The target is a DUF4258 domain-containing protein from Pseudomonadota. The site addressed here is a patch of β-strands and their neighbouring loops, and the binder is a helical minibinder of 88 residues.

Target sequence: MDRGFRKVRRDLINALQSGNYLHAARGSIEVKNLLATGEVSAGQLIEVIGACKGTDHHCSAHHSVPDLAVHVLKKAGWYIKFYFIEPETWFISVHR

Starting binder sequence: MMEAVVRRIASLLRRKGDRKAVEEAFRIYLEARRRDPGIKEVFLSLVRGYLGFSDERIRILRELLKRGDEGKELEEFEKLYEEELAAQ

Predicted starting complex, target first:
Amino acid sequence: MDRGFRKVRRDLINALQSGNYLHAARGSIEVKNLLATGEVSAGQLIEVIGACKGTDHHCSAHHSVPDLAVHVLKKAGWYIKFYFIEPETWFISVHR
Amino acid sequence: MMEAVVRRIASLLRRKGDRKAVEEAFRIYLEARRRDPGIKEVFLSLVRGYLGFSDERIRILRELLKRGDEGKELEEFEKLYEEELAAQ
């Protein structure tokens, strides 16, 4: 799925606002996801995401599903990794 | 395209009370896995998200899927699915 940064930011914020997000399963190694644990709120994450610019965003192919785009936002010490499989946003990593 | 396969699996798993849809999703996964073994982790994410499998049930399913015996994998997946439905 091909998206420019502004659409990515908008879709991510919309998902957090509406609750239309889920959390990816990972292998045997625990992946740090502070949104999944409740240690960070959706509202706190929206503030971080809203401050992001295009230079904070990286997009790459999912390592095992190459035509699935994986997105990373790095801002203010945060690392936010996710992908979209409509209608949900799927968080892989959310941590500082 | 593998993304289209993932989307089809997702659409079927969103119908978690529909046993035939869920079985079809698993059969599509098995077929896709023959081409791209890496689809397993995205599939497990979809099962966790849509069927509501606990992290422990996902760990059990992940180990099951290492066996490579598709018939037995389908049988055991259906047992896990029925257990999940009964627990909800």
């Amino acid at each position: 799925m091909d998206r420019g940064f502004r659409k990515v930011r908008r879709d991510l914020i919309n998902a957090l606002q509406s609750g239309n997000y889920l959390h990816a399963a990972r292998g045997s190694i625990e992946v740090k996801n502070l949104l999944a644990t409740g240690e960070v709120s959706a509202g706190q994450l929206i503030e971080v995401i809203g401050a992001c610019k295009g230079t904070d965003h990286h997009c790459s192919a999912h390592h095992s599903v190459p035509d699935l785009a994986v997105h990373v936002l790095k801002k203010a010490g945060w690392y936010i990794k996710f992908y979209f499989i409509e209608p949900e946003t799927w968080f892989i990593s959310v941590h500082r | 395209m593998m993304e289209a396969v993932v989307r089809r699996i997702a659409s079927l798993l969103r119908r978690k009370g529909d046993r035939k849809a869920v079985e079809e999703a698993f059969r599509i996964y098995l077929e896709a896995r023959r081409r791209d073994p890496g689809i397993k982790e995205v599939f497990l994410s979809l099962v966790r998200g849509y069927l509501g499998f606990s992290d422990e049930r996902i760990r059990i399913l992940r180990e099951l899927l290492k066996r490579g015996d598709e018939g037995k994998e389908l049988e055991e997946f259906e047992k896990l699915y029925e257990e999940e439905l009964a627990a909800q």

The target's strands present L22, I85, E88 and W90, and its loops contribute A24 to R26, H62 to L68, and E86 and P87. The starting binder meets this surface mainly through helices 1 and 3, while R62 on its helix 4 hydrogen bonds to the backbone of target R26. All structures here are predictions, and every outcome is computed from them, not measured. Each design is compared with the parent, the best design up to that point, and mutations always refer to the binder.

The first design pairs R7L with L46V and is far inferior by the score. In the parent, R7 on helix 1 only grazes target F84, I85 and E86, while L46 on helix 3 rests against target W90. The variant cannot be placed on the target with confidence. A shorter valine may fall short of the tryptophan, but this design cannot separate the two mutations.

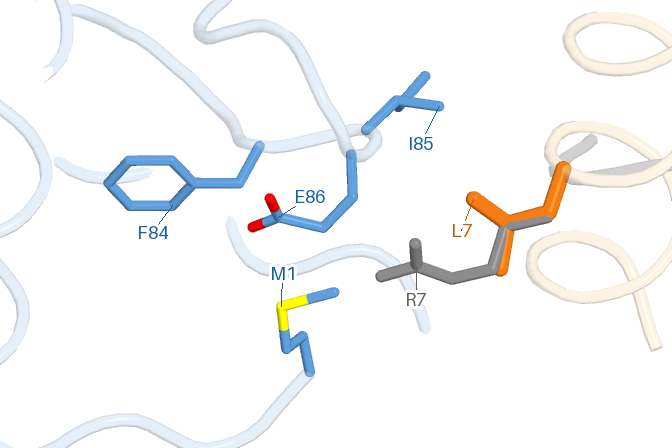
R7L, overlaid on the parent's pose near target F84, I85 and E86, with the old side chain gray, the new one orange and target residues blue. These views use one predicted model apiece and draw its polar contacts as dashes; the discussion ignores those that don't recur across predictions.

S45E, on helix 3, scores about level with the parent. The serine contacts target A24 and hydrogen bonds to the backbone of A25. Glutamate keeps the A24 contact and exchanges that bond for a salt bridge with target R26 and a hydrogen bond to Y83. Elsewhere, binder R14 gains a salt bridge with target E88, and binder R48 loses its bond to the target H23 backbone. Gains and losses appear to cancel, and serine stays.

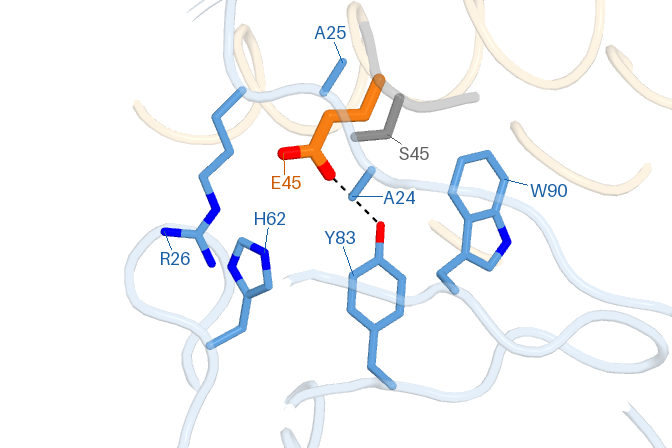
S45E beside target A24, A25, R26 and Y83.

Combining M2R and R14K on helix 1 gives a design that is inferior by the score. In the parent, M2 lies against target V65 and bonds through its backbone to D67, while R14 contacts target P87 and bonds to the E86 backbone. No reliable pose emerges for the variant. Either a charge beside the nonpolar valine or the loss of arginine's broad guanidinium group could be responsible.

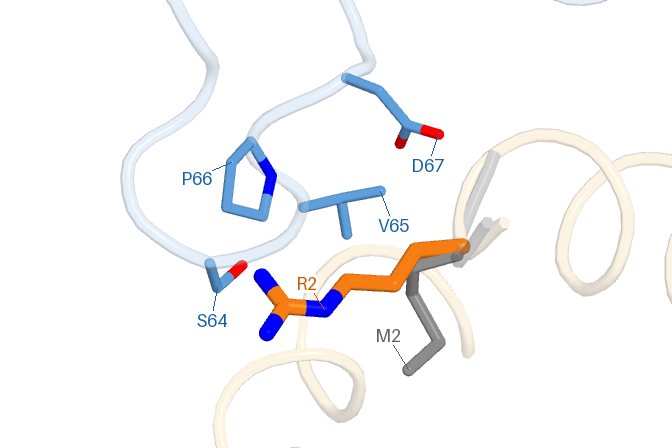
M2R and the target loop from S64 to D67.

D36N is superior by the score and becomes the parent. The aspartate, in a binder loop just before helix 3, hardly reaches target S64, whereas asparagine hydrogen bonds to that residue's backbone. An amide can donate a hydrogen bond to a backbone carbonyl and a charged carboxylate cannot, which probably explains the gain from so small a change in shape.

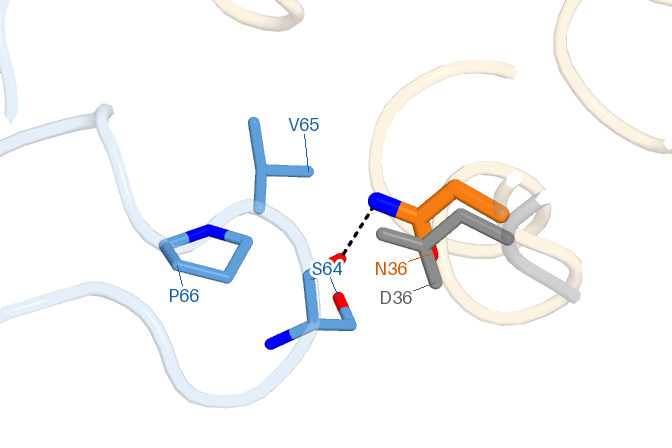
D36N near target S64, V65 and P66.

With R14A, the design is far inferior by the score. In this parent, the arginine's steady contact is with target P87, and cutting it back to a methyl group leaves no confidently predicted complex. The long side chain may help hold this end of helix 1 against the target loop.

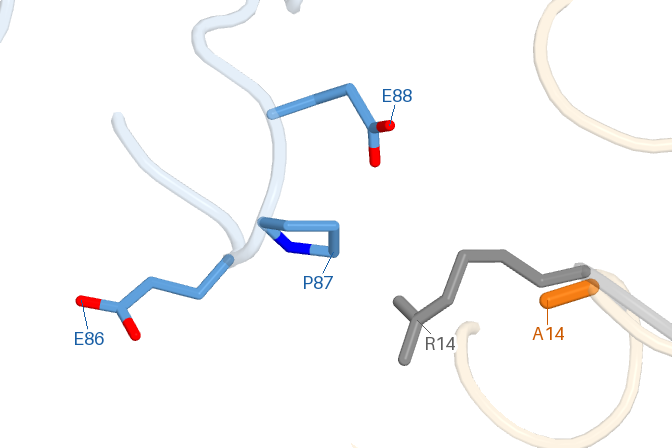
R14A with target E86, P87 and E88.

By the score, R48K on helix 3 is superior, and it is carried forward. Arginine lies against target A25 and hydrogen bonds to the H23 backbone, while lysine keeps only the A25 contact. Binder E3 also loses touch with target L68. Since only losses appear, the contacts do not explain the improvement.

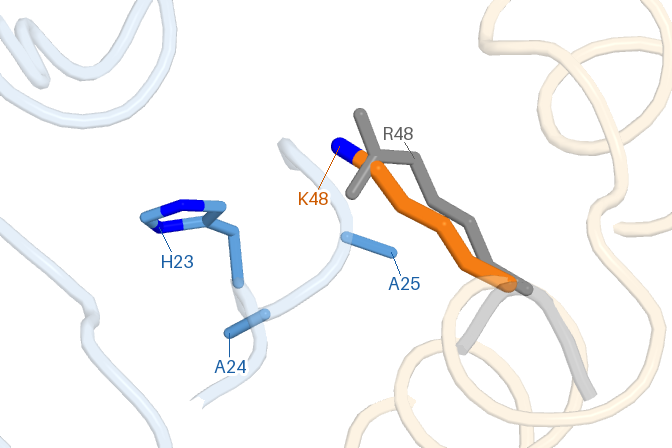
R48K alongside target H23, A24 and A25.

The charge reversal E3R, early in helix 1, is superior by the score and joins the parent. Both residues sit against target D67 and make a backbone hydrogen bond with it, but glutamate also brings its negative charge close to that aspartate. Arginine preserves the contacts without this repulsion, the likely source of the gain.

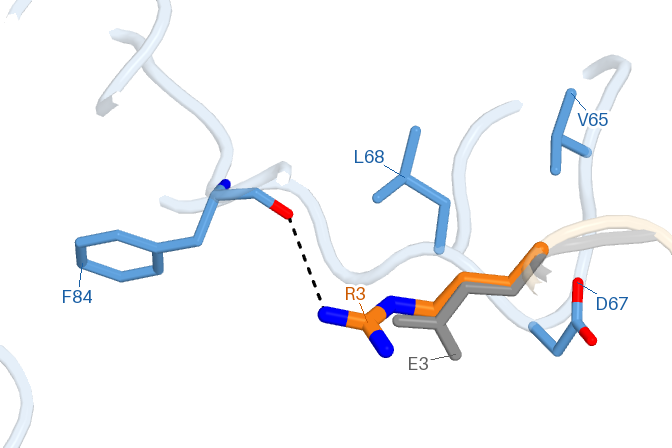
E3R among target V65, D67, L68 and F84.

V6L and R7L together are superior by the score, and both are kept. In the parent, V6 touches target V65 and I85, and R7 now forms a salt bridge with target E86. Afterwards both leucines settle on I85. Binder L46 also reaches I85 and binder V42 reaches target L68, while binder Y50 loses its hydrogen bond to target E88. A fuller hydrophobic cluster around I85 plausibly outweighs the lost polar contacts, though neither mutation can take the credit alone. R7L was also in the first design, so that result may reflect L46V or the different parent.

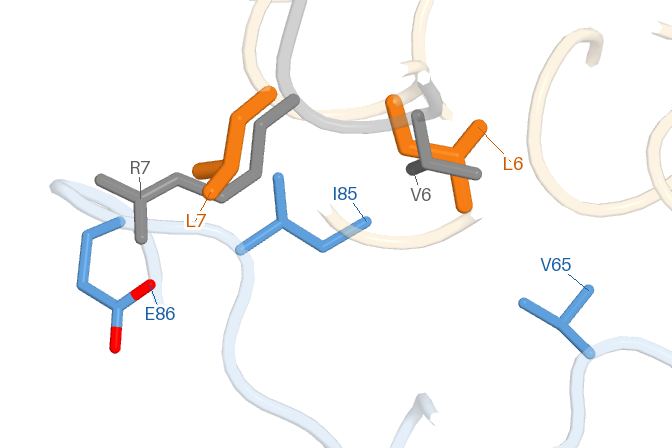
V6L and R7L with target V65, I85 and E86.

R14Y is inferior by the score, and by a wide margin. Arginine leans on target P87, whereas tyrosine makes no lasting contact with the target. Aromatic rings often stack well on proline, but this one may be too rigid to follow the arginine's path. Bulk alone does not seem to serve here.

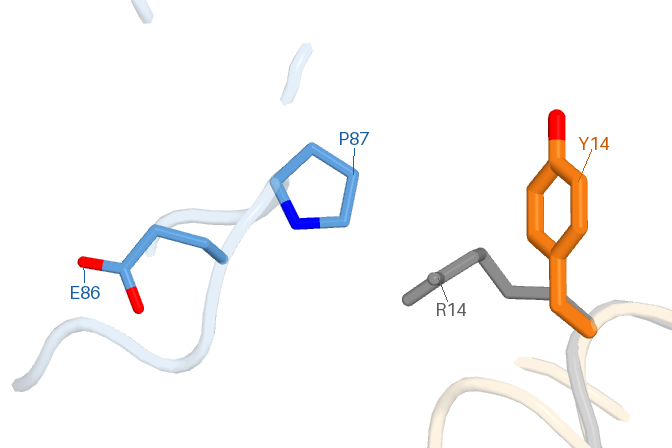
R14Y near target E86 and P87.

On helix 3, G38H proves inferior by the score. The backbone hydrogen bond to target S64 survives, histidine adds side-chain contact with the same serine, and binder L6 picks up target V65. These additions do not account for the decline. One possibility is that glycine lets the helix approach the target loop with less crowding.

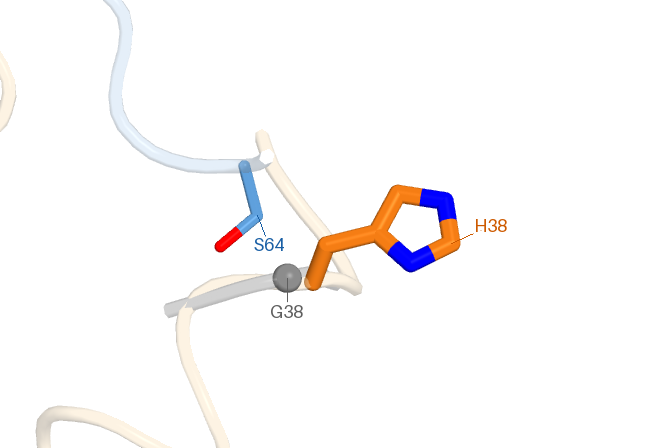
G38H next to target S64.

A design carrying both S45F and G68V is far inferior by the score. In this parent, S45 fits against target A24 and W90 and bonds to the A25 backbone. Phenylalanine loses that bond and the W90 contact, lying along target A24, A25 and R26 instead. Binder V42 parts from target H62 and L68, and binder K48 from target A25, while binder R3 gains target L68 and binder L6 and I39 gain target V65. This suggests that the binder shifts on the site. Binder position 68, in a loop, has no steady target contact as either residue, though an indirect effect is possible.

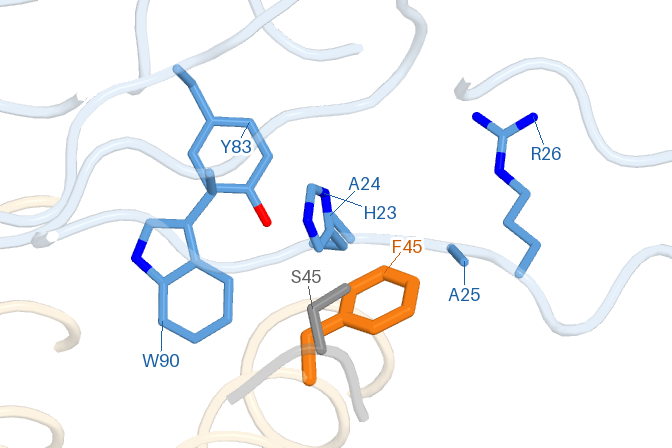
S45F with target H23 to R26, Y83 and W90.

D55Q, on helix 4, leaves the score essentially unchanged. Aspartate skims target R26 and glutamine skims target S28, while binder Y50 regains its hydrogen bond to target E88. The position seems too peripheral for this exchange to matter, and the mutation is not kept.

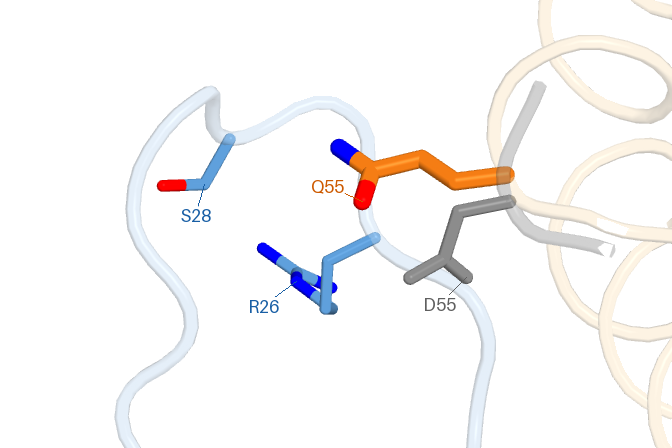
D55Q near target R26 and S28.

The reversion R3E is inferior by the score. In the current parent, binder R3 contacts target D67, hydrogen bonds to the F84 backbone and forms a salt bridge with E86, the former partner of binder R7. It does so despite lying near the target's own R3. Glutamate retains only the backbone hydrogen bond with D67. Together with E3R, this suggests that the target's acidic residues set the charge preference here.

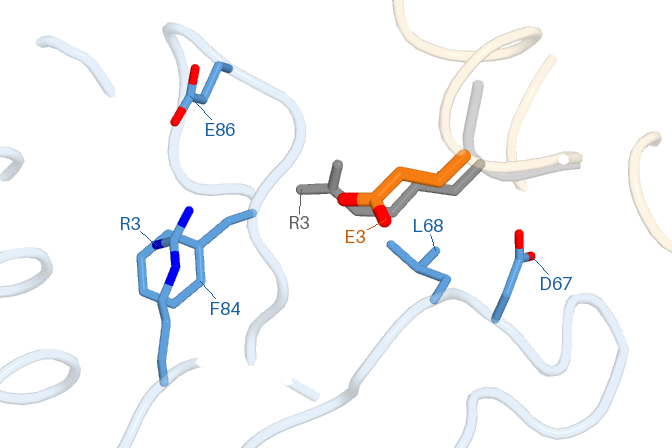
Binder R3E among target R3, D67, L68, F84 and E86.

K48M is about equal to the parent by the score, so lysine remains. Methionine rests on target A25 just as lysine does, and binder Y50 bonds to target E88. The positive charge looks dispensable, with a flexible, unbranched chain apparently enough to cover the alanine.

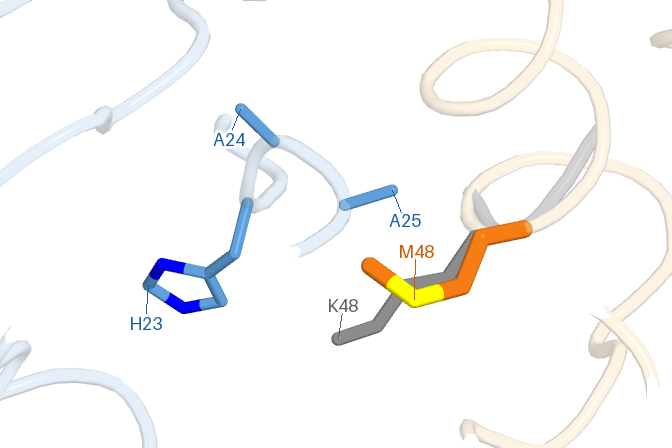
K48M beside target H23, A24 and A25.

The score hardly moves with Y50L, on helix 3, and the parent stands. Tyrosine lies against target L22, E88 and W90, and leucine keeps the two nonpolar partners. Binder R14 gains a bond to the target E86 backbone and a salt bridge with E88, while binder S45 loses target W90. Hydrophobic coverage seems to matter more than the aromatic ring, although the new R14 contacts could be masking a cost.

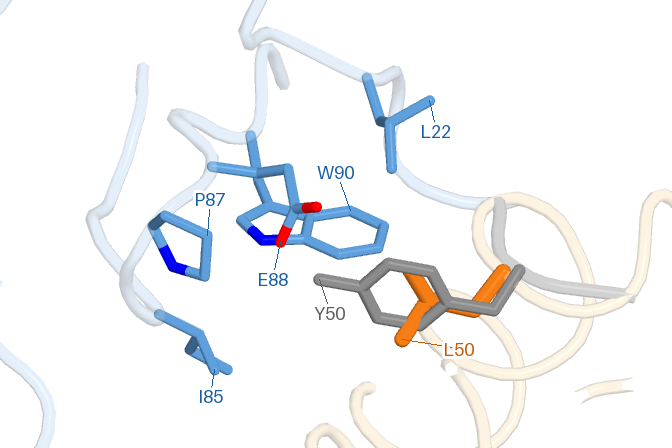
Y50L with target L22, I85, P87, E88 and W90.

On its own, S45F is inferior by the score. Phenylalanine touches target A24 and A25 but gives up serine's hydrogen bond and its contact with target W90. Binder V42 again loses target H62 and L68, and binder K48 loses target A25, although binder Y50 bonds to target E88. The ring probably displaces helix 3. The drop is smaller than with G68V included, which suggests that the loop mutation carries a cost too, perhaps through the binder's fold.

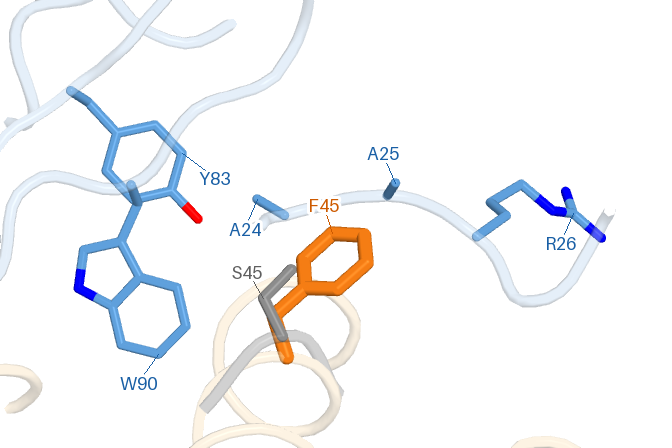
S45F beside target A24, A25, R26, Y83 and W90.

R14L yields a design that is far inferior by the score. In place of a complex with arginine against target P87, there is no dependable pose. As with alanine and tyrosine, the replacement may lack the necessary reach or charge, though the P87 contact alone does not explain such sensitivity.

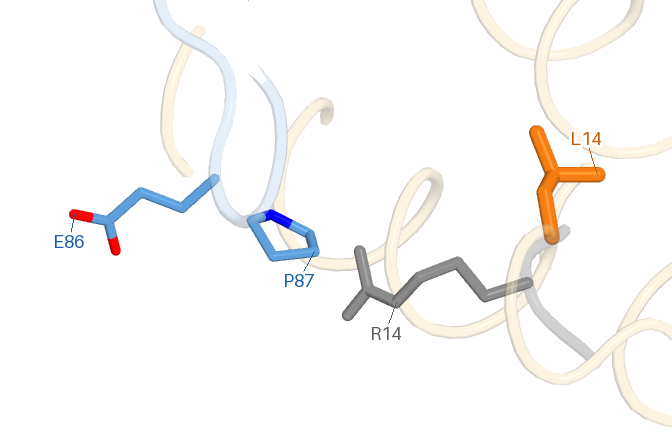
R14L next to target E86 and P87.

The best design overall is the one formed when V6L and R7L join D36N, R48K and E3R. It is far superior to the starting binder by the score, and its interface is predicted with confidence.

Final binder sequence: MMRAVLLRIASLLRRKGDRKAVEEAFRIYLEARRRNPGIKEVFLSLVKGYLGFSDERIRILRELLKRGDEGKELEEFEKLYEEELAAQ

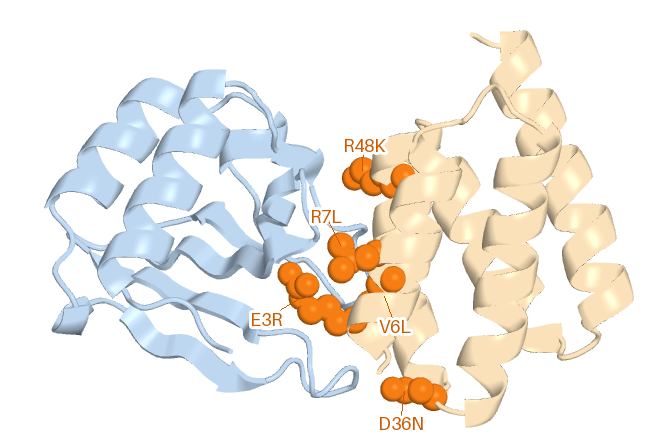
The final complex, with the target pale blue, the binder pale orange and the side chains that differ from the start shown as orange spheres.

Against this target, the predictions favor a hydrophobic centre bordered by hydrogen bonds to the target's loop backbones. Leucines at binder positions 6, 7 and 46 surround target I85, with L46 also covering target W90, and binder V42 fits against target H62, L68 and Y83. Either tyrosine or leucine at binder position 50 covers target L22 and W90, and lysine or methionine at 48 suits target A25. At the border, the models prefer asparagine at binder position 36 for the target S64 backbone, glycine at 38, and serine at 45 for the target A25 backbone, with glutamate tolerated there in the starting binder. They also favor arginine at binder position 3, facing target D67 and E86, and at 14, beside target P87. For predicted binding, the changes to avoid are an acidic residue at binder position 3, a bulky ring at 38 or 45, and above all the loss of arginine at 14.